Designing an antibody Fv against DnaK

Our target is a Bacillaceae sequence annotated as the molecular chaperone DnaK, possibly just one domain of it. The site combines a largely hydrophobic helical surface with an adjoining loop. Every structure and binding effect we discuss comes from computation rather than measurement.

Here is the target: MRSNEIFYIKQELELIKNELLHRLFSEPISSTDIEQHHSIFEETNKHHILVEDMQNDLYDIEIALQKIDHGLFGYCEVTGQAIPIEKLKVLPTGRTLEDFSFVRNHY

And here is our starting Fv: VH: EVQLVQSGAEVKKPGSSVKVSCKASGGTDRFQVFSWVRQAPGQGLEWMGVILPMVGYTDYAQKFQGRVTITADESTSTAYMELSSLRSEDTAVYYCARVLVDNGDGTFAYWGQGTLVTVSS VL: NFMLTQPHSVSESPGKTVTISCTRSSGSIRSYAVQWYQQRPGSAPTTVIYRNDQRPSGVPDRFSGSIDSSSNSASLTISGLKTEDEADYYCQSKDESTAENVFGGGTKLTVL

This is the structural model for those sequences.
């Protein structure tokens, strides 16, 4: 079972990692980006906050990828209990059961 | 406050390799971004590459692709730059620099003291 | 192919104002942030301006940066010149096509 689902989670994390690296190191801060950021995708209103969030996400993604590579993915770091795969699909970087306290079962 | 301390000057023969170290101290961020820049005598600054060790990301200037390898040891907060197939025109001062976290790209906020590498026969 | 062009040298008297230009040869000056570095003889560079117009802590407010889309250039302005400002100054930005960090050729500032 779980290796097939974990494989797809790994692929998704690698794609997100590559996108974040591109945004941090390669993507321009052009006037087009400013306009689009200001009008459509401006959930926050500060570029600095978005950059810090992306860097934090990269850190968390790398930790999750390392856990997958070492067979440690999917377990609460505090209790050792398995984290349900459906919660890991929503927040693949979660480390403890408490990290999922805001993840709802909508289905 | 971040401080960067580099390894000492080296004299190398053409065709050999050099590995320069850069140890960071101070600062508390988990995103240590190191970049390497060189300066030939009497010349300007030339970017060589960057590493973000935590995620295993590296990028190199096209000019040095295939000759430069940038690595890091997170346990010692040390970055390394290795340049192979040395030529006399590689004689330069080699600097490491730390990039500011909140910028996300090429702002070199803290610089090491530089390492003179002399390539001569 | 991408270049950041600076004047080779500029000079000015103490107390006066100098402006050092940095012209981008291709792509827009607005696409990537411009940084400025000061390098005194025998020393490592230090940052005086980042993100076009921001000063790091400890850099005097007489240092200012700007960009101008119409001339596709950045400028470092130093007012109230002091003899300790005598140094080489480099602008830096990214190549649009490769995203590599590129430095300008440098400007030697002489304070006479």
């Amino acid at each position: 079972m779980r290796s097939n689902e974990i494989f797809y989670i790994k692929q998704e994390l690698e794609l997100i990692k590559n996108e974040l690296l591109h945004r941090l190191f390669s993507e321009p801060i052009s006037s087009t980006d400013i306009e689009q950021h200001h009008s459509i995708f401006e959930e926050t209103n500060k570029h600095h906050i978005l950059v810090e969030d992306m860097q934090n996400d990269l850190y968390d993604i790398e930790i999750a990828l390392q856990k997958i590579d070492h067979g440690l993915f999917g377990y609460c770091e505090v209790t050792g209990q398995a984290i349900p795969i459906e919660k890991l699909k929503v927040l693949p970087t979660g480390r403890t059961l408490e990290d999922f306290s805001f993840v709802r079962n909508h289905y | 406050e971040v401080q960067l301390v580099q390894s000492g000057a080296e004299v190398k023969k053409p065709g050999s390799s050099v590995k320069v170290s850069c140890k960071a101290s101070g600062g508390t961020d988990r995103f240590q971004v190191f970049s390497w820049v060189r300066q030939a005598p009497g010349q300007g600054l030339e970017w060589m590459g960057v590493i973000l060790p935590m995620v295993g990301y590296t990028d190199y200037a096209q000019k040095f692709q295939g000759r430069v390898t940038i690595t890091a040891d997170e346990s010692t907060s040390t970055a390394y730059m290795e340049l192979s197939s040395l030529r006399s025109e590689d004689t330069a001062v080699y600097y490491c620099a730390r990039v500011l976290v909140d910028n996300g790209d090429g702002t070199f906020a803290y610089w090491g003291q530089g390492t003179l590498v002399t390539v001569s026969s | 192919n991408f270049m950041l062009t600076q004047p080779h040298s500029v000079s000015e008297s103490p107390g006066k104002t100098v402006t050092i230009s940095c012209t981008r040869s291709s792509g827009s000056i607005r696409s990537y942030a411009v940084q400025w570095y000061q390098q005194r003889p025998g020393s490592a560079p230090t940052t005086v301006i980042y993100r076009n117009d921001q000063r790091p802590s400890g850099v005097p407010d007489r240092f200012s940066g700007s960009i101008d889309s119409s001339s596709n250039s950045a400028s470092l302005t130093i007012s109230g010149l002091k003899t300790e400002d005598e140094a080489d100054y480099y602008c830096q930005s990214k190549d649009e096509s490769t995203a590599e960090n590129v430095f300008g050729g440098g400007t030697k500032l002489t304070v006479l």

Binder residues carry H: or L: for the heavy or light chain, each numbered sequentially, and target residues have no prefix. At the start, H:Val33, H:Leu52 and H:Tyr57 gather around Phe25, while the light chain follows the backbone from Phe25 to Ile29. Each round mutates the best design so far, the parent.

Round 1. Together, H:p.Tyr57Phe and H:p.Gly104Val seem to diminish predicted affinity. In the parent, H:Tyr57 lies against Leu21 and Phe25, and H:Gly104 grazes Leu24 and Phe25. We remove a hydroxyl from CDR-H2 and add a branched side chain to CDR-H3. The variant cannot be placed reliably on the target, and we cannot separate the two effects, so we keep the parent.

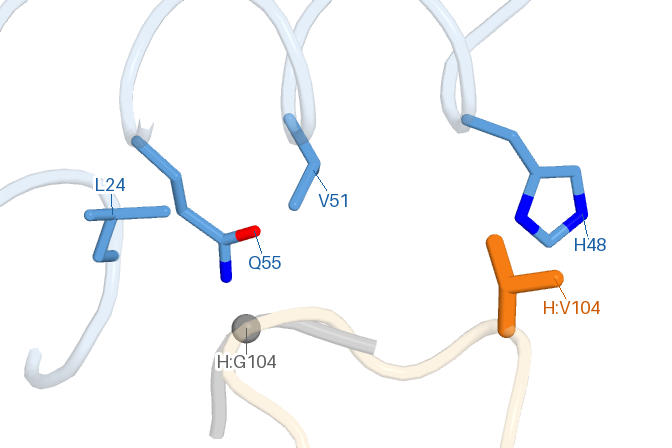
H:p.Gly104Val is laid onto the parent's pose, with the old side chain gray, the new one orange, and target Leu24, His48, Val51 and Gln55 blue. Dashes in these pictures mark polar contacts in a single prediction; the discussion ignores those that don't recur across predictions.

Round 2. As for L:p.Ala99Gly, the binder ends up binding worse in the prediction. L:Ala99, in CDR-L3, rests against Ser26, and the glycine variant has no dependable pose. Losing the methyl group may both remove that contact and loosen the loop. The alanine stays.

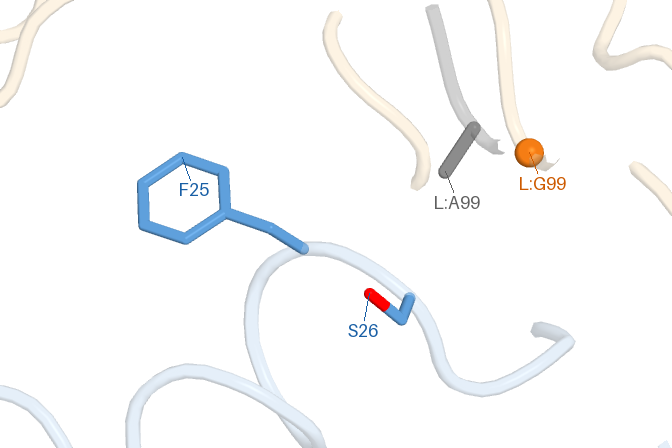
L:p.Ala99Gly is shown with target Phe25 and Ser26.

Round 3. With H:p.Gly104Thr in place, the binder is predicted to underperform the parent. This time the glycine beside Leu24 and Phe25 changes alone. We have no trustworthy new contacts to inspect, but a branched side chain may crowd this spot or restrict a backbone shape that glycine allows. We keep glycine.

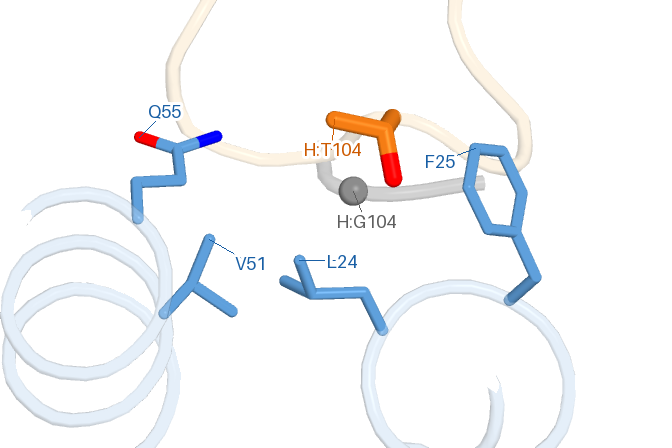
H:p.Gly104Thr is shown with target Leu24, Phe25, Val51 and Gln55.

Round 4. For H:p.Val55Ala, we compute tighter binding to the target. This CDR-H2 valine contacts Leu58 and Glu62, and its backbone hydrogen-bonds to Lys17. Alanine keeps the bond and gives up the packing, while H:Phe31 gains contact with Leu24 and H:Met54 with Leu58. Perhaps the smaller side chain lets its neighbours settle onto the leucines. This becomes the parent.

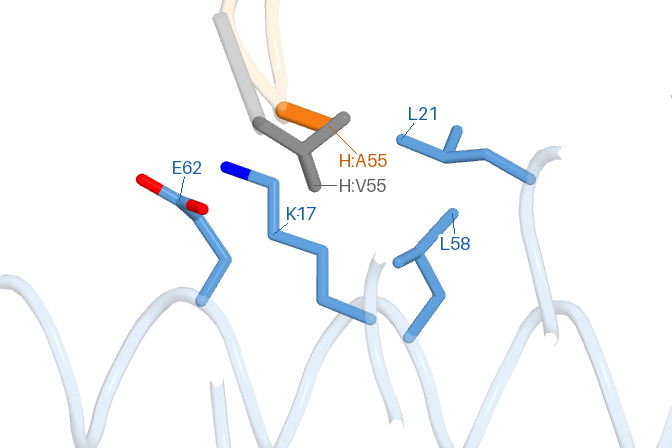
H:p.Val55Ala is shown with target Lys17, Leu21, Leu58 and Glu62.

Round 5. Predicted affinity for H:p.Asn103Ser is compromised. The asparagine, in CDR-H3, leans on His47, and the shorter serine may not reach that far. The variant's placement is too uncertain to check this, and the parent stands.

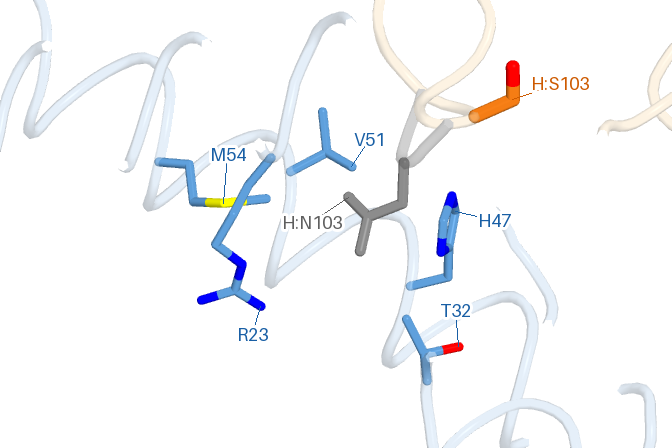
H:p.Asn103Ser is laid onto the parent's pose, with target Arg23, Thr32, His47 and Val51.

Round 6. H:p.Phe31Gln seems to diminish predicted affinity sharply. The CDR-H1 phenylalanine sits against Leu24, Gln55 and Leu58, whereas the glutamine variant finds no convincing pose. A flexible polar amide is probably a poor substitute for a broad hydrophobic ring beside leucines. We keep the ring.

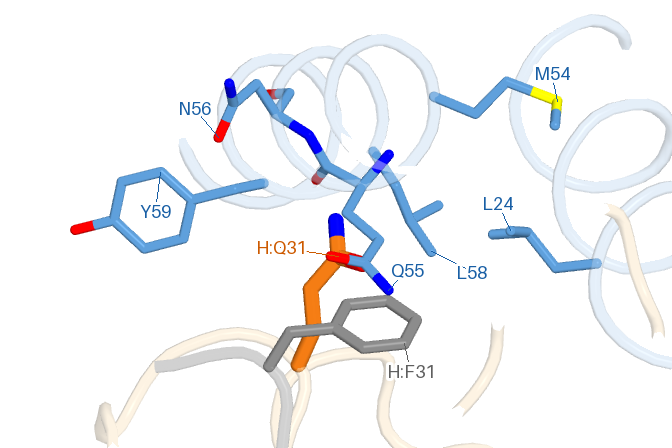
H:p.Phe31Gln is laid onto the parent's pose, with target Leu24, Gln55, Leu58 and Tyr59.

Round 7. As for H:p.Leu52Val, the modelled binder ends up binding far worse. H:Leu52 reaches from CDR-H2 to Phe25, and with valine we get no reliable arrangement. Valine is still hydrophobic, but it is shorter and branches earlier, so reach and shape appear to matter here. Leucine stays.

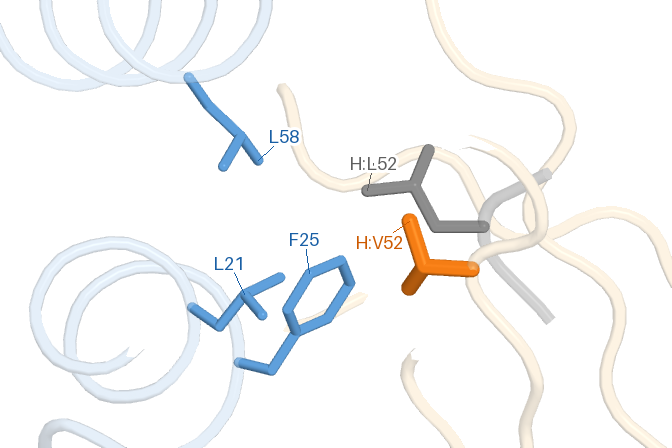
H:p.Leu52Val is shown with target Leu21, Phe25 and Leu58.

Round 8. With H:p.Gly106Glu in place, the binder is expected to outperform the parent. This CDR-H3 glycine has no lasting contact, but glutamate lies against Phe25, although H:Phe31 loses Leu58. No salt bridge appears, so the benefit may come from glutamate's methylene groups covering more of the ring. We carry this mutation forward.

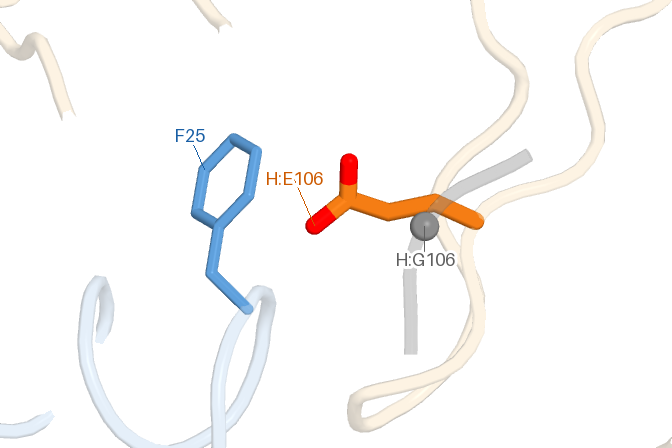
H:p.Gly106Glu is shown with target Phe25.

Round 9. For H:p.Ala55Asp, we compute much weaker binding. In the current parent, H:Ala55 touches Leu58 and makes its backbone hydrogen bond to Lys17. Aspartate loses both and sits against Glu62. Bringing those negative charges together is the likely cost, and we keep alanine.

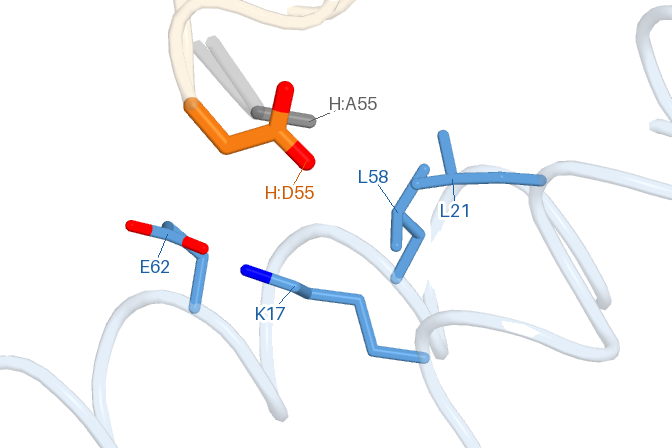
H:p.Ala55Asp is shown with target Lys17, Leu21, Leu58 and Glu62.

Round 10. Predicted affinity for L:p.Ala33Gly is essentially unaltered. Alanine at this CDR-L1 position only brushes Ile29, and glycine does the same, so the methyl group seems to contribute little. With nothing gained, the parent stays.

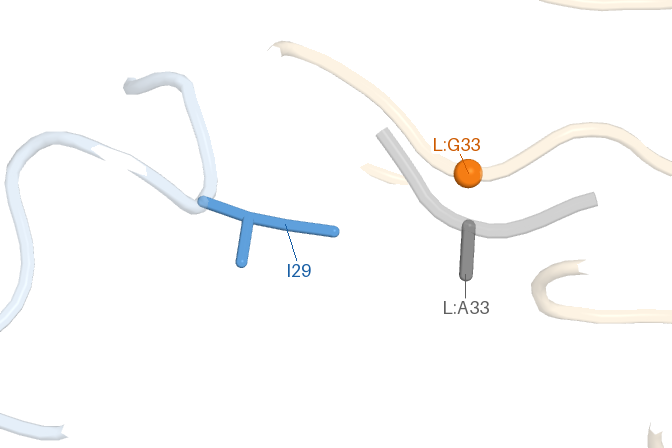
L:p.Ala33Gly is shown with target Ile29.

Round 11. H:p.Ala55His seems to diminish computed affinity greatly. Alanine fits beside Lys17 and Leu58, while the histidine variant cannot be positioned with confidence. The ring is plausibly too bulky, which agrees with alanine doing better than valine. Alanine remains.

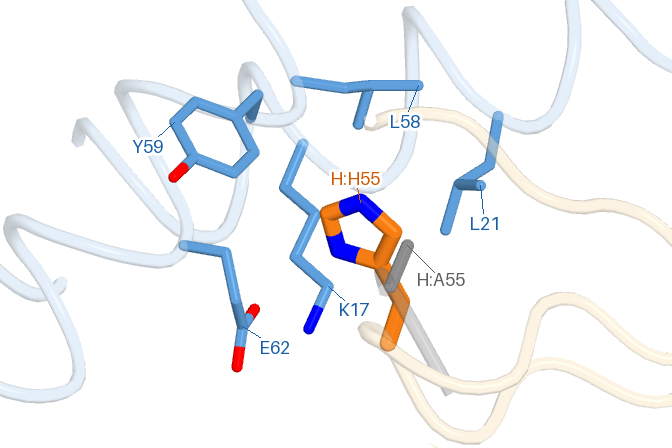
H:p.Ala55His is shown with target Lys17, Leu21, Leu58, Tyr59 and Glu62.

Round 12. As for L:p.Arg51Asn, the binder is predicted to bind about as well as before. The CDR-L2 arginine just skims Thr44, and asparagine makes no persistent contact. Neither length nor positive charge seems important at this edge of the interface. We stay with the parent.

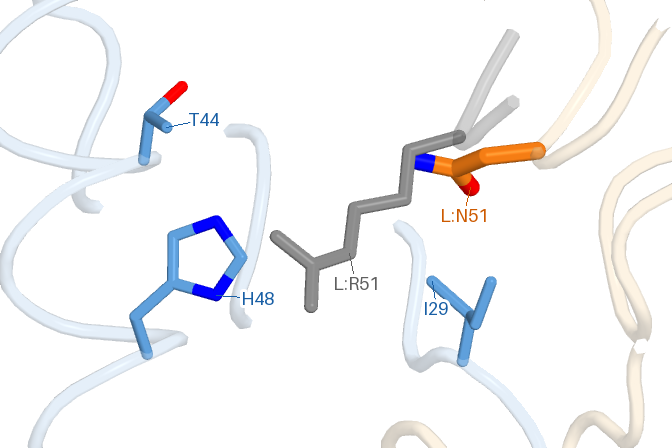
L:p.Arg51Asn is shown with target Ile29, Thr44 and His48.

Round 13. With H:p.Gly104Ile in place, the modelled binder underperforms the parent. By now H:Gly104 hydrogen-bonds, backbone to backbone, with Arg23 and Leu24. Isoleucine trades that for contact with His47. Like valine and threonine, it branches next to the backbone, which may keep the loop from approaching closely. We retain glycine.

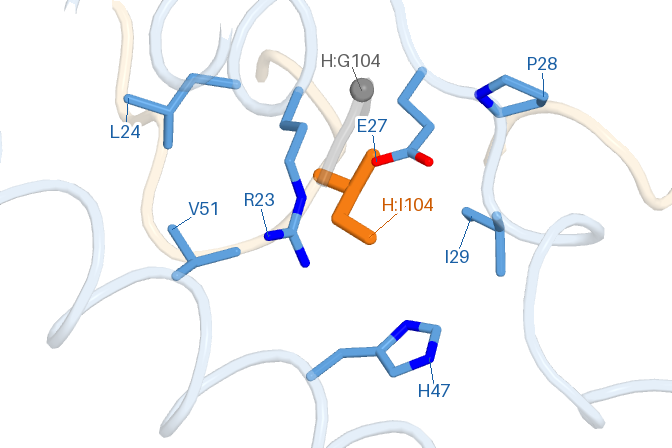
H:p.Gly104Ile is shown with target Arg23, Leu24, Ile29 and His47.

Round 14. For H:p.Asp102Thr with L:p.Gln54Glu, we compute roughly unaltered binding. In CDR-H3, H:Asp102 has only glancing contact with His47 and Val51, and threonine just grazes Val51. In CDR-L2, neither L:Gln54 nor its replacement steadily engages the target. Both positions look peripheral, and neither mutation is kept.

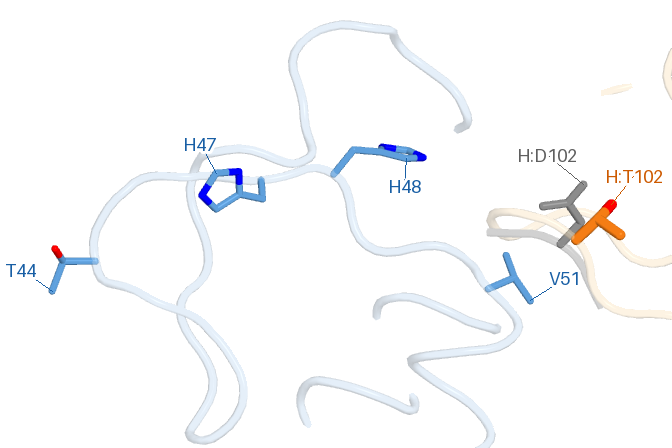
H:p.Asp102Thr is shown with target Thr44, His47, His48 and Val51.

Round 15. Predicted affinity for H:p.Val101Glu is severely compromised. This CDR-H3 valine nestles against Leu24 and Phe25. Glutamate holds on to Phe25 but loses Leu24, while H:Met54 picks up Glu62. We are probably pushing a charge into a hydrophobic patch, where shedding its water is costly. Valine stays.

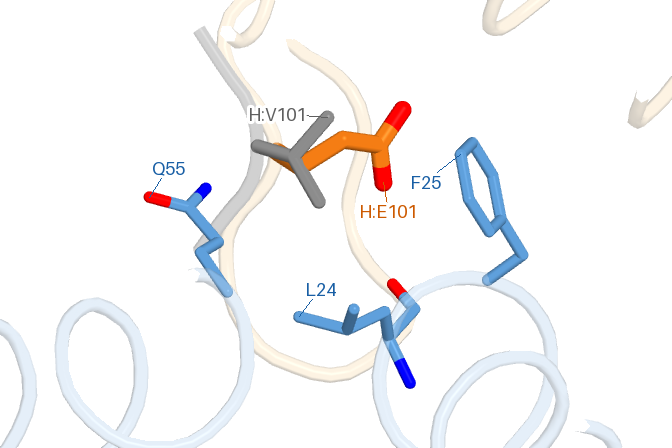
H:p.Val101Glu is shown with target Leu24, Phe25 and Gln55.

Round 16. Together, H:p.Phe31Gln and H:p.Met54Asn seem to diminish predicted affinity. H:Gln31 stays against Gln55 and hydrogen-bonds to its backbone, but loses Leu24. H:Asn54 keeps Tyr59 and loses Leu58. The new bond apparently fails to repay the lost leucine contacts, though we cannot divide the cost between the mutations. We keep neither.

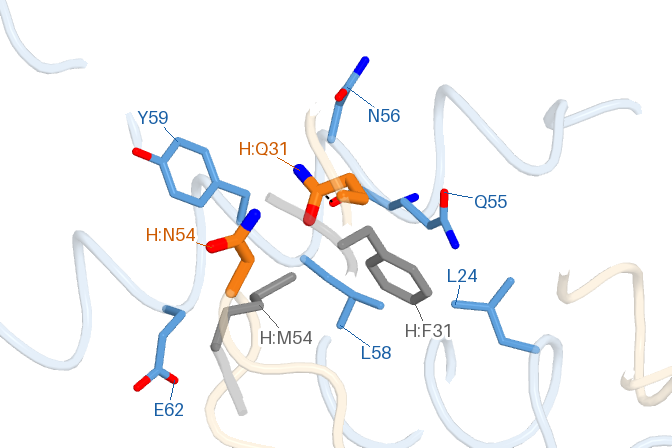
H:p.Phe31Gln and H:p.Met54Asn are shown with target Leu24, Gln55, Leu58 and Tyr59.

Round 17. As for H:p.Tyr57Val, the binder ends up binding far worse in the prediction. Tyrosine spans Leu21 and Phe25, and the valine variant yields no credible pose. A small branched side chain presumably cannot cover the same surface as the ring. Tyrosine stays.

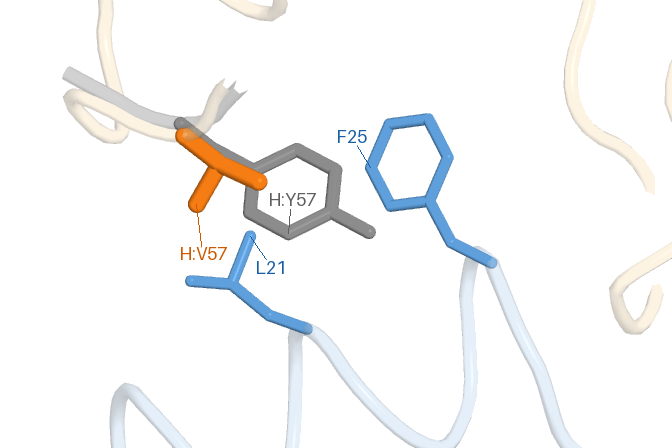
H:p.Tyr57Val is laid onto the parent's pose, with target Leu21 and Phe25.

Round 18. With H:p.Asn103Ser and H:p.Asp105Ser in place, the binder is predicted to outperform the parent. H:Asn103 only brushes residues such as Arg23, Ile29 and His47, whereas H:Ser103 hydrogen-bonds to Asp33 and the backbone of Ser30. H:Ser105 gives up the aspartate's contact with Ile29, and H:Gly104 loses its bond to Leu24. Remember that H:p.Asn103Ser alone fares worse in round 5, on an earlier parent. The loop may be rearranging in a way that depends on its neighbours, so we credit the pair and keep both.

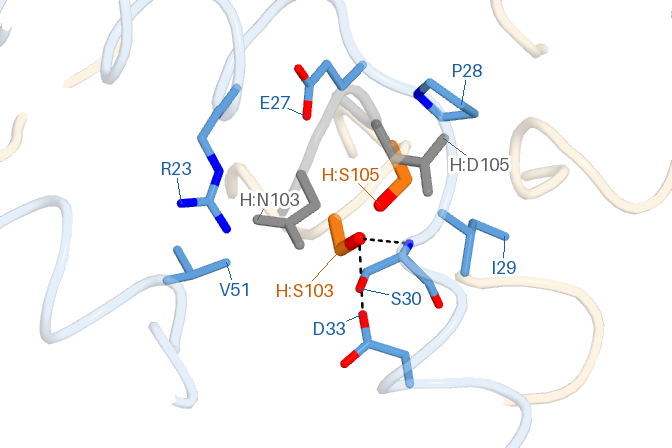
H:p.Asn103Ser and H:p.Asp105Ser are shown with target Arg23, Ile29, Ser30 and Asp33.

That brings us to the best design overall: VH: EVQLVQSGAEVKKPGSSVKVSCKASGGTDRFQVFSWVRQAPGQGLEWMGVILPMAGYTDYAQKFQGRVTITADESTSTAYMELSSLRSEDTAVYYCARVLVDSGSETFAYWGQGTLVTVSS VL: NFMLTQPHSVSESPGKTVTISCTRSSGSIRSYAVQWYQQRPGSAPTTVIYRNDQRPSGVPDRFSGSIDSSSNSASLTISGLKTEDEADYYCQSKDESTAENVFGGGTKLTVL

It carries H:p.Val55Ala, H:p.Asn103Ser, H:p.Asp105Ser and H:p.Gly106Glu. Its predicted binding is far better than that of the starting Fv, with moderate confidence in the modelled interface.

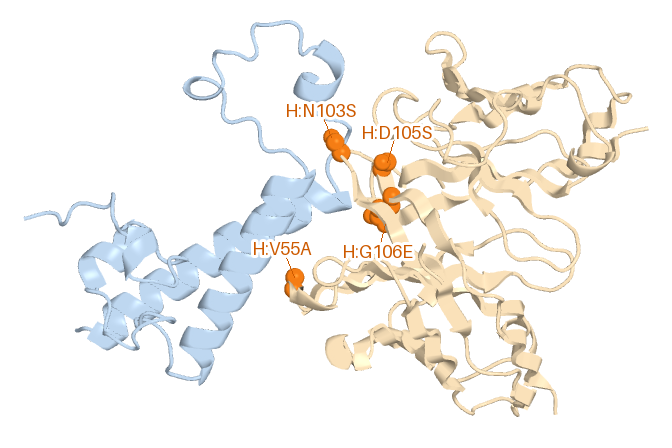
The final complex has the target in pale blue and the binder in pale orange, with side chains that differ from the start as orange spheres.

So what does this target want? The predictions favor hydrophobic cover over Leu21, Leu24 and Phe25: aromatic rings at H:Phe31 and H:Tyr57, the reach of H:Leu52, and a nonpolar H:Val101. H:Val33 and H:Glu106 add contact with Phe25, and H:Met54 covers Leu58 and Tyr59. In the light chain, L:Ser31, L:Tyr32 and L:Lys94 hydrogen-bond to the target's backbone, though we never vary them, and L:Ala99 does better with its methyl group.

The predictions also favor small residues in particular places: alanine at H:55, glycine at H:104, and serines introduced together at H:103 and H:105. They argue against shortening the central hydrophobic side chains or making them polar, against branching at H:104, and against bulk or negative charge at H:55, beside the target's Glu62.